# Substitutions in a nanobody against a Saccharopolyspora lipoprotein

The starting design is a 118-residue nanobody that sits across the strands and neighboring loops of a Saccharopolyspora lipoprotein, mainly through CDR1 and CDR3. All structures here are predicted, and the binding outcomes are computed from them rather than measured.

Target sequence: MANFDPCTALSAEQLQAQGVEAPGAPVDQGVGEVGCDFDSEDLVLTLLKADGRDLSYWEGRRNNFDKFENNQVASRRGISGVAAGGMGQGVCRQIVEAGGGSVIAQVTYSSDQIQGNDPCAKALEIAQQIEPKLPK

Starting nanobody: QVQLVESGGGLVQAGGSLRLSCAASRSKFVILDMGWYRQAPGKQRELVADINYDGNIRYADSVKGRFTIARDNAKNTAYLQMNSLKPEDTAVYYCNAIDSARIRQGLWGQGTQVTVSS

Folding the sequences together gives this model.
Amino acid sequence: MANFDPCTALSAEQLQAQGVEAPGAPVDQGVGEVGCDFDSEDLVLTLLKADGRDLSYWEGRRNNFDKFENNQVASRRGISGVAAGGMGQGVCRQIVEAGGGSVIAQVTYSSDQIQGNDPCAKALEIAQQIEPKLPK
Amino acid sequence: QVQLVESGGGLVQAGGSLRLSCAASRSKFVILDMGWYRQAPGKQRELVADINYDGNIRYADSVKGRFTIARDNAKNTAYLQMNSLKPEDTAVYYCNAIDSARIRQGLWGQGTQVTVSS
């Protein structure tokens, strides 16, 4: 994962098409997730990498989620998840296995944009766009 | 930029009441959890009460039946009604909030002194 940079994973054109602005701001979650926030009036896209946190790490923490659904991003295993308390509140993360760990695309809509927007579908779409840059 | 605006607190006699409030101003995201922690001199900060967006509540055992937490989601504001106060409730009370964008980073208020005299 050393060669994957969440802040440069998407071009400015790709970010704008997803409804956010370049450049991003680096973020450290303080719990082994580091990456980049891309902001707009309507939503925040947070791209994170978590070295050494493969899908078995996330499976062991199912109780921390209101939604936990296994899926696929291209040929990679993934999880669509909503942290406990977040269901219906405009937030979702798509987790993708990569390089012995995982990469996370999290979408969070502002409160006035929750109706009519599916954060899980958008997180999956964004994860599909970053997948070609992920290490095996 | 979200800011927590705290109010309430002060000096009260044992058996009395106080009401704390905490507003998450300038938030464009849903505030998932709101609550209070307290810290007495020489002690660890401990949970007092919290309430999530759906209205689910936790209380510390030491305050159950005496304290009531509520929230107004339209104002992004939580309220802690503290009744039957005891000298051991004396502490700095810190508002805490978690928004949907930064679930793991939490927001903390500056703290409000509550002093209960016997």

Numbering runs sequentially along each chain, without an antibody scheme. In CDR1, K28 forms a salt bridge with target D39, and F29 rests against target V44, T108, Y109 and S110. Binder V30, L32 and Y53 gather around target Q89. In CDR3, R102 and R104 pair with target D37 and E33, respectively. Each variant is compared with the reference, the best design so far.

1. A101→L in CDR3 is predicted to improve binding. Alanine touches only target T108, whereas leucine also reaches target V44 and forms a backbone hydrogen bond to target Q106. Binder L32 gains contact with target G85. The larger nonpolar side chain probably fills space over the strands. This variant becomes the reference.

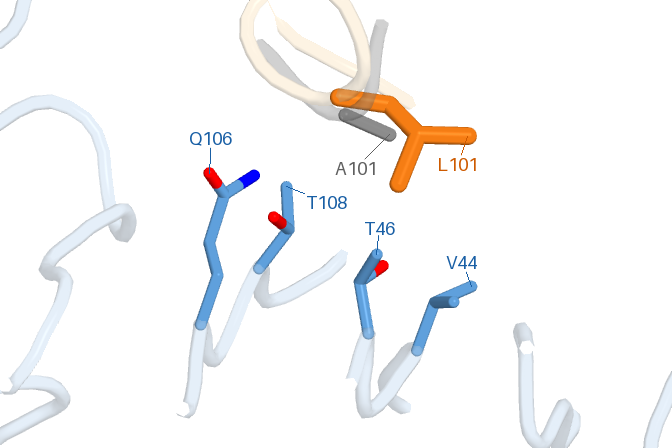
A101→L, with the old side chain in gray, the new one in orange, and target V44, T46, Q106 and T108 in blue. Only one of the repeated predictions is pictured each time, with dashes for its possible hydrogen bonds; some don't hold up in repeat predictions, and the text doesn't count them.

2. L32→P in CDR1 with I103→L in CDR3 is computed to be unfavorable. Proline gives up the contacts of L32 with target G85, G86 and Q89. Position 103 keeps target A83 and exchanges target V91 for F65 and R93. The pose shifts, and binder K28 loses its salt bridge. Either substitution could be responsible, and neither is kept.

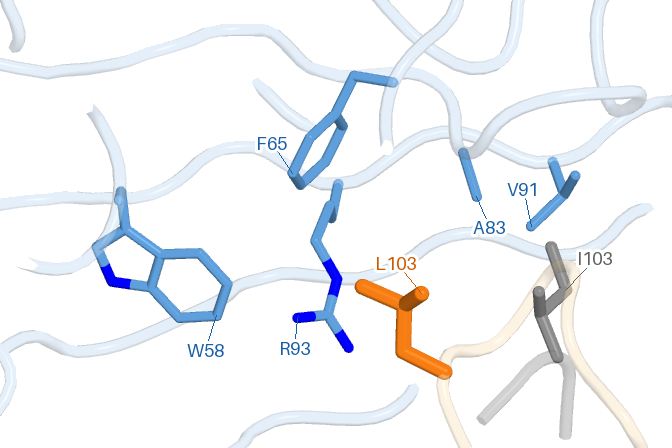
I103→L beside target F65, A83, V91 and R93.

3. D33→I in CDR1 with S100→A in CDR3 gives a predicted gain. D33 has no stable partner, while isoleucine grazes target A84. Alanine retains serine's contact with target V91 and adds a backbone hydrogen bond to target Q106. Elsewhere, binder D54 hydrogen-bonds to target Q89, binder I103 moves from target V91 to R93, and the K28 salt bridge is lost. Less polar side chains may suit this patch, although their separate effects are unknown. Both enter the reference.

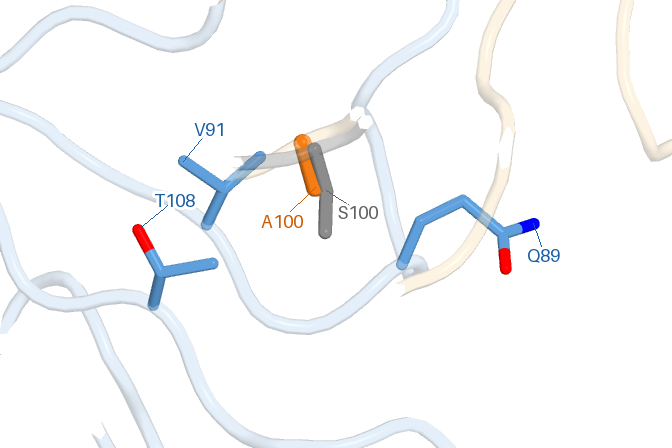
S100→A beside target Q89, V91 and T108.

4. K28→R in CDR1 with D54→G in CDR2 is predicted to be neutral. Arginine keeps lysine's hydrogen bonds to target S40 and S111, adds others to target S110 and the E41 backbone, and pairs with target D39. Glycine loses the bond to target Q89, so the two effects may cancel. The reference stands.

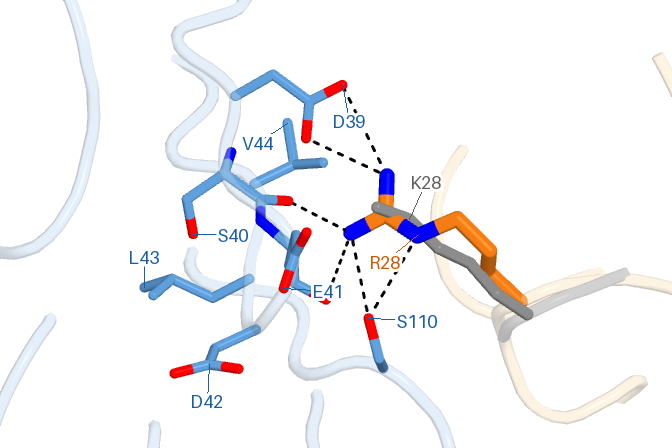
K28→R beside target D39, S40, E41 and S110.

5. R104→F in CDR3 is predicted to bind worse. Arginine lies against target V31 and W58, pairs with target E33 and hydrogen-bonds to target Y57. Phenylalanine instead touches target F65 and R93, and the hydrogen bonds from binder D54 and A100 disappear. Aromatic packing apparently cannot replace the polar contacts, and R104 stays.

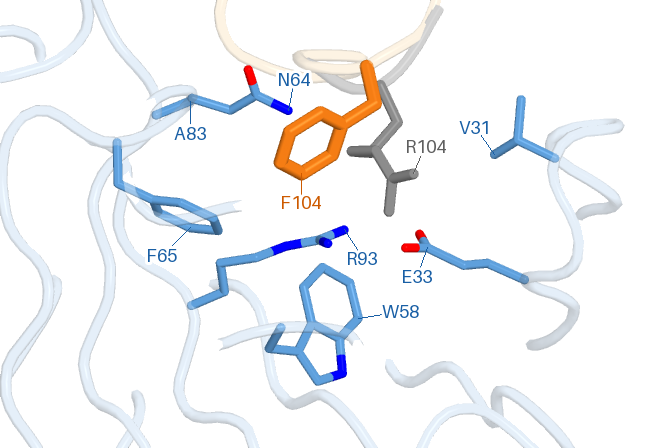
R104→F among target V31, E33, W58, F65 and R93.

6. I103→P in CDR3 produces a large predicted loss. Isoleucine's contacts with target A83 and R93 vanish, proline finds no lasting partner, and the nanobody adopts a different pose. Proline restricts the backbone and lacks an amide hydrogen, so it may distort the loop. The variant is discarded.

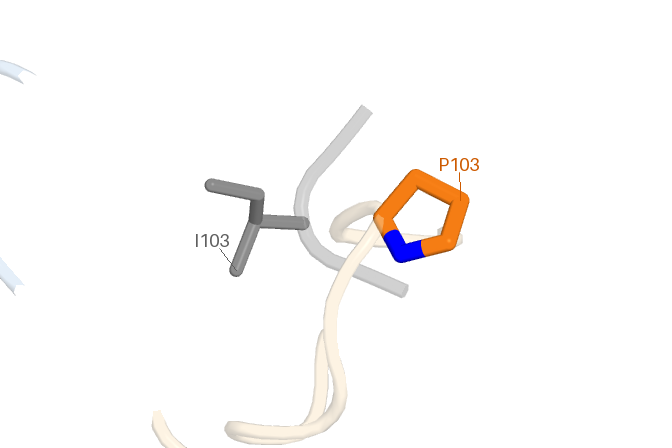
I103→P, with the earlier binder superimposed on the new pose.

7. I57→T in CDR2 with R104→F in CDR3 is predicted to be deleterious. Binder position 57 makes no persistent contact as either residue. Phenylalanine touches only target R93, without arginine's bonds to target E33 and Y57. Since R104→F alone is also a predicted loss, it is the likelier cause. Neither substitution is retained.

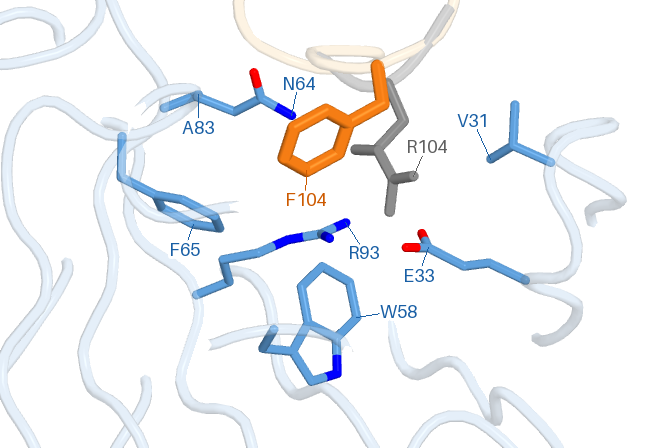
R104→F near target E33, W58, F65 and R93.

8. V30→P in CDR1 with R104→I in CDR3 is computed to be strongly unfavorable. Position 30 keeps target Q89 but trades target S111 for I114. Of arginine's partners, isoleucine retains only target V31. Binder K28 regains its salt bridge, while binder D54, A100 and I103 lose contacts. Lost polar bonds and a constrained CDR1 may both contribute. The reference is unchanged.

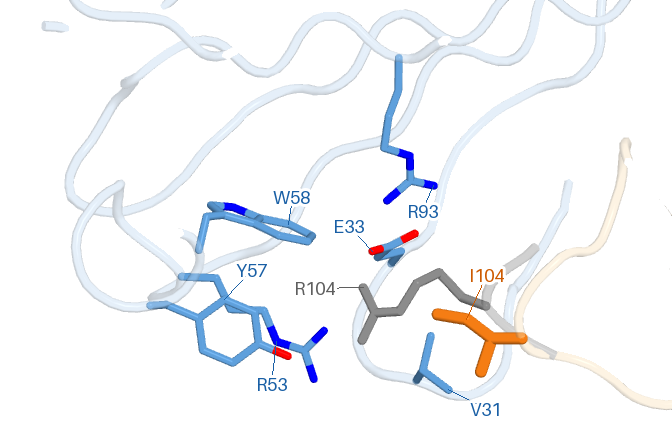
R104→I among target V31, E33, Y57 and W58.

9. Y53→F in CDR2 with I103→E in CDR3 is predicted to impair binding. The ring at position 53 still meets target Q89 without its hydroxyl. Glutamate keeps target A83 but loses target R93, despite their opposite charges. The pose shifts, and binder A100 loses its bond to target Q106. The cause cannot be assigned to either substitution, and both are dropped.

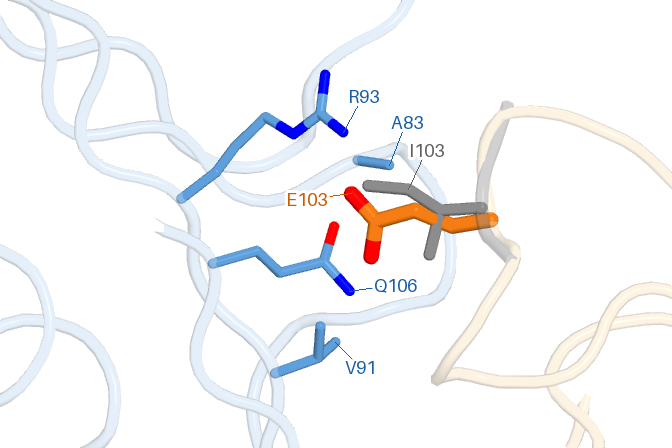
I103→E beside target A83, V91, R93 and Q106.

10. K28→R in CDR1 with N52→T in CDR2 is predicted to be beneficial. Arginine's broad guanidinium group again accompanies a salt bridge to target D39 and added hydrogen bonds to target E41 and S110. Threonine settles against target G85, which asparagine only brushes. Unlike variant 4, this one keeps binder D54, so the gain could reflect arginine, threonine or both. It becomes the reference.

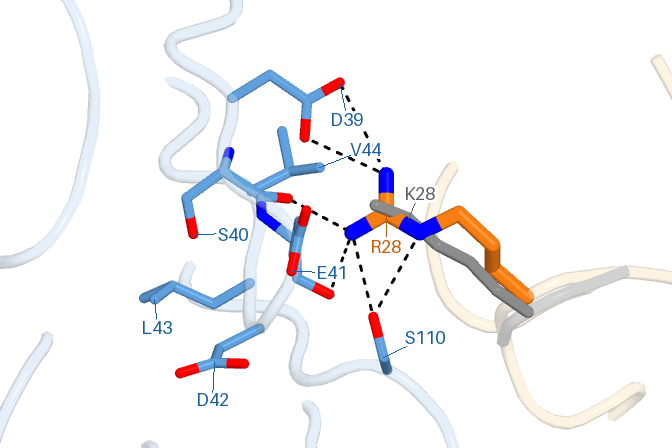
K28→R near target D39, S40, E41 and S110.

11. F29→L in CDR1 with Q105→H in CDR3 brings a large predicted loss. In the reference, F29 covers target V44, T108, Y109 and S110, and Q105 hydrogen-bonds to the backbone of target Q29. The variant cannot be placed reliably on the target, so its contacts are unknown. It is not carried forward.

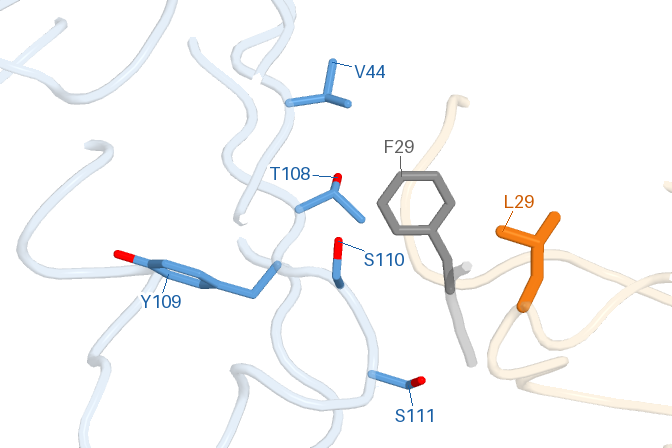
F29→L, superimposed on the earlier pose, with target V44, T108, Y109 and S110.

12. R104→H in CDR3 is predicted to bind worse. Histidine touches only target V31, giving up the bonds to target E33 and Y57, and binder I103 loses target R93. Shorter and mostly uncharged, histidine probably cannot span this site. The reference keeps arginine.

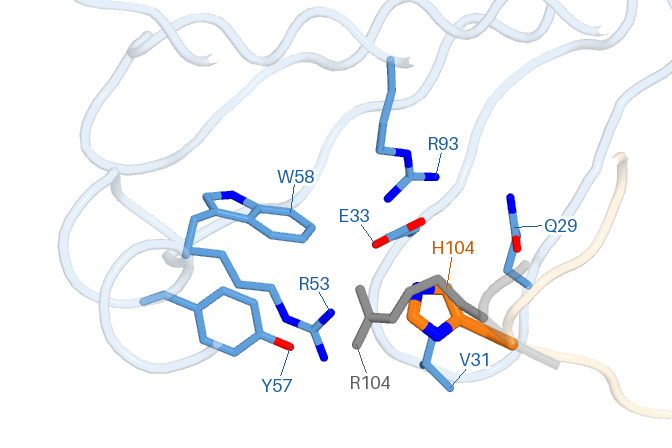
R104→H among target V31, E33, Y57 and W58.

13. F29→L alone is predicted to impair binding severely. Again no reliable pose emerges, so this CDR1 substitution could by itself account for variant 11. The patch around target V44 and Y109 seems to need the broad, flat ring, which leucine lacks despite being nonpolar. F29 stays.

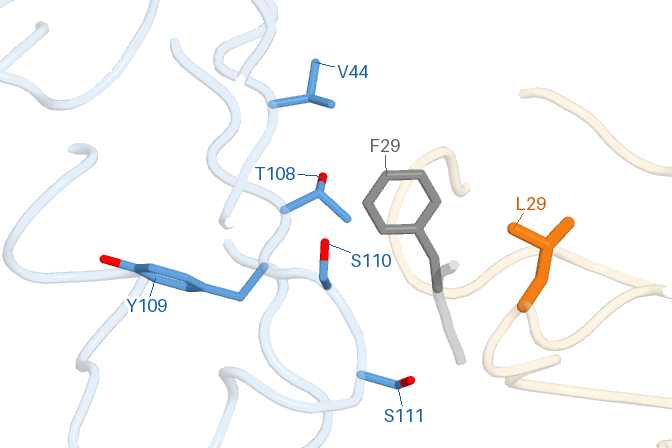
F29→L, overlaid on the earlier pose, beside target V44, T108, Y109 and S110.

14. R104→K in CDR3 is computed to be unfavorable. Lysine keeps the positive charge but only skims target Q29 and E33, with no salt bridge or bond to target Y57. Binder I103 again loses target R93. Charge alone appears insufficient without arginine's reach and hydrogen-bonding geometry, and the substitution is dropped.

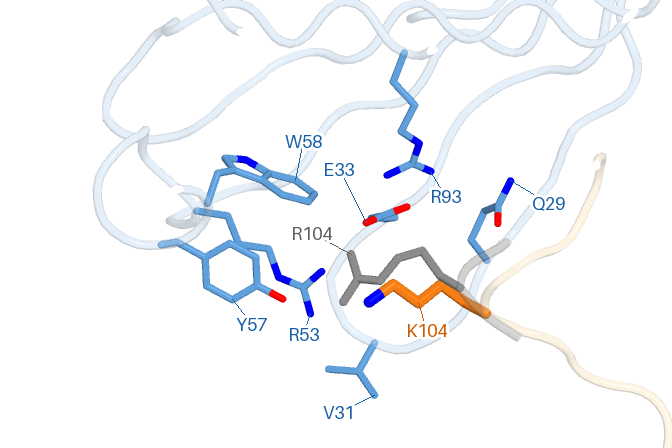
R104→K among target Q29, V31, E33 and Y57.

15. I103→D in CDR3 is predicted to be neutral. Aspartate keeps the contact with target A83 and replaces packing against target R93 with a salt bridge. Binder R104 also no longer lies near the like-charged target R61. These changes may just offset the cost of removing water from a carboxylate. The reference stands.

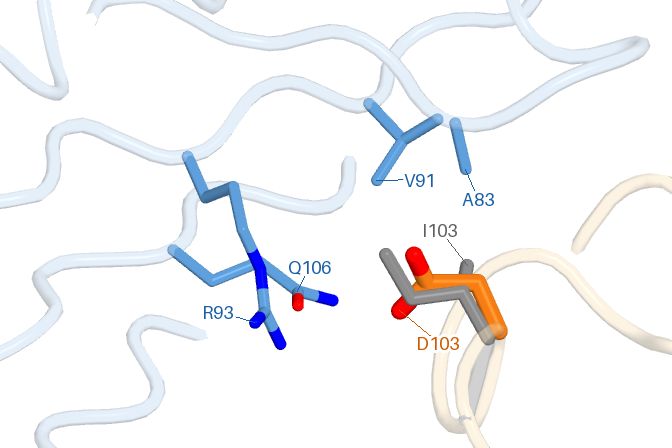
I103→D beside target A83, V91, R93 and Q106.

The best design is variant 10, carrying K28→R, D33→I, N52→T, S100→A and A101→L. It is predicted to bind far better than the starting design, and its interface is modelled with confidence.

Final nanobody: QVQLVESGGGLVQAGGSLRLSCAASRSRFVILIMGWYRQAPGKQRELVADITYDGNIRYADSVKGRFTIARDNAKNTAYLQMNSLKPEDTAVYYCNAIDALRIRQGLWGQGTQVTVSS

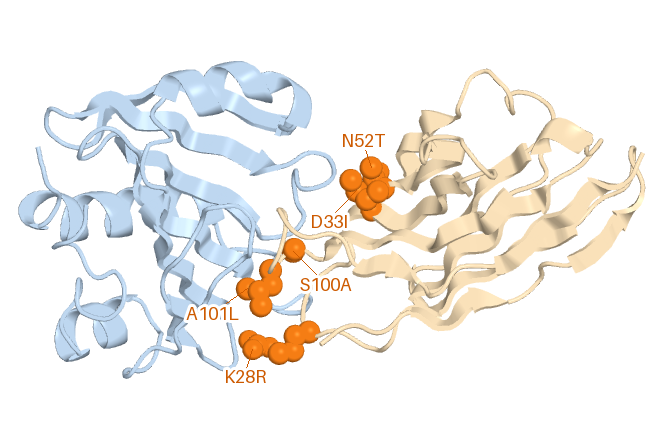
The final complex, with the target in pale blue, the binder in pale orange and the side chains that differ from the start as orange spheres.

Against this target, the predictions favor an interface carried by CDR1 and CDR3. Binder position 29 prefers phenylalanine's ring, and position 101 prefers leucine's nonpolar bulk to alanine, both over target V44 and T108. Position 104 favors arginine reaching target E33 and Y57, despite nearby positive charges. Binder R102 pairs with target D37 but is untested. Binder R28 with T52, and I33 with A100, are supported only as pairs. Position 103 accepts isoleucine or aspartate beside target R93. The predictions disfavor leucine at 29, proline at 103 and every tested replacement at 104, while prolines at 30 and 32 are suspect from paired substitutions only.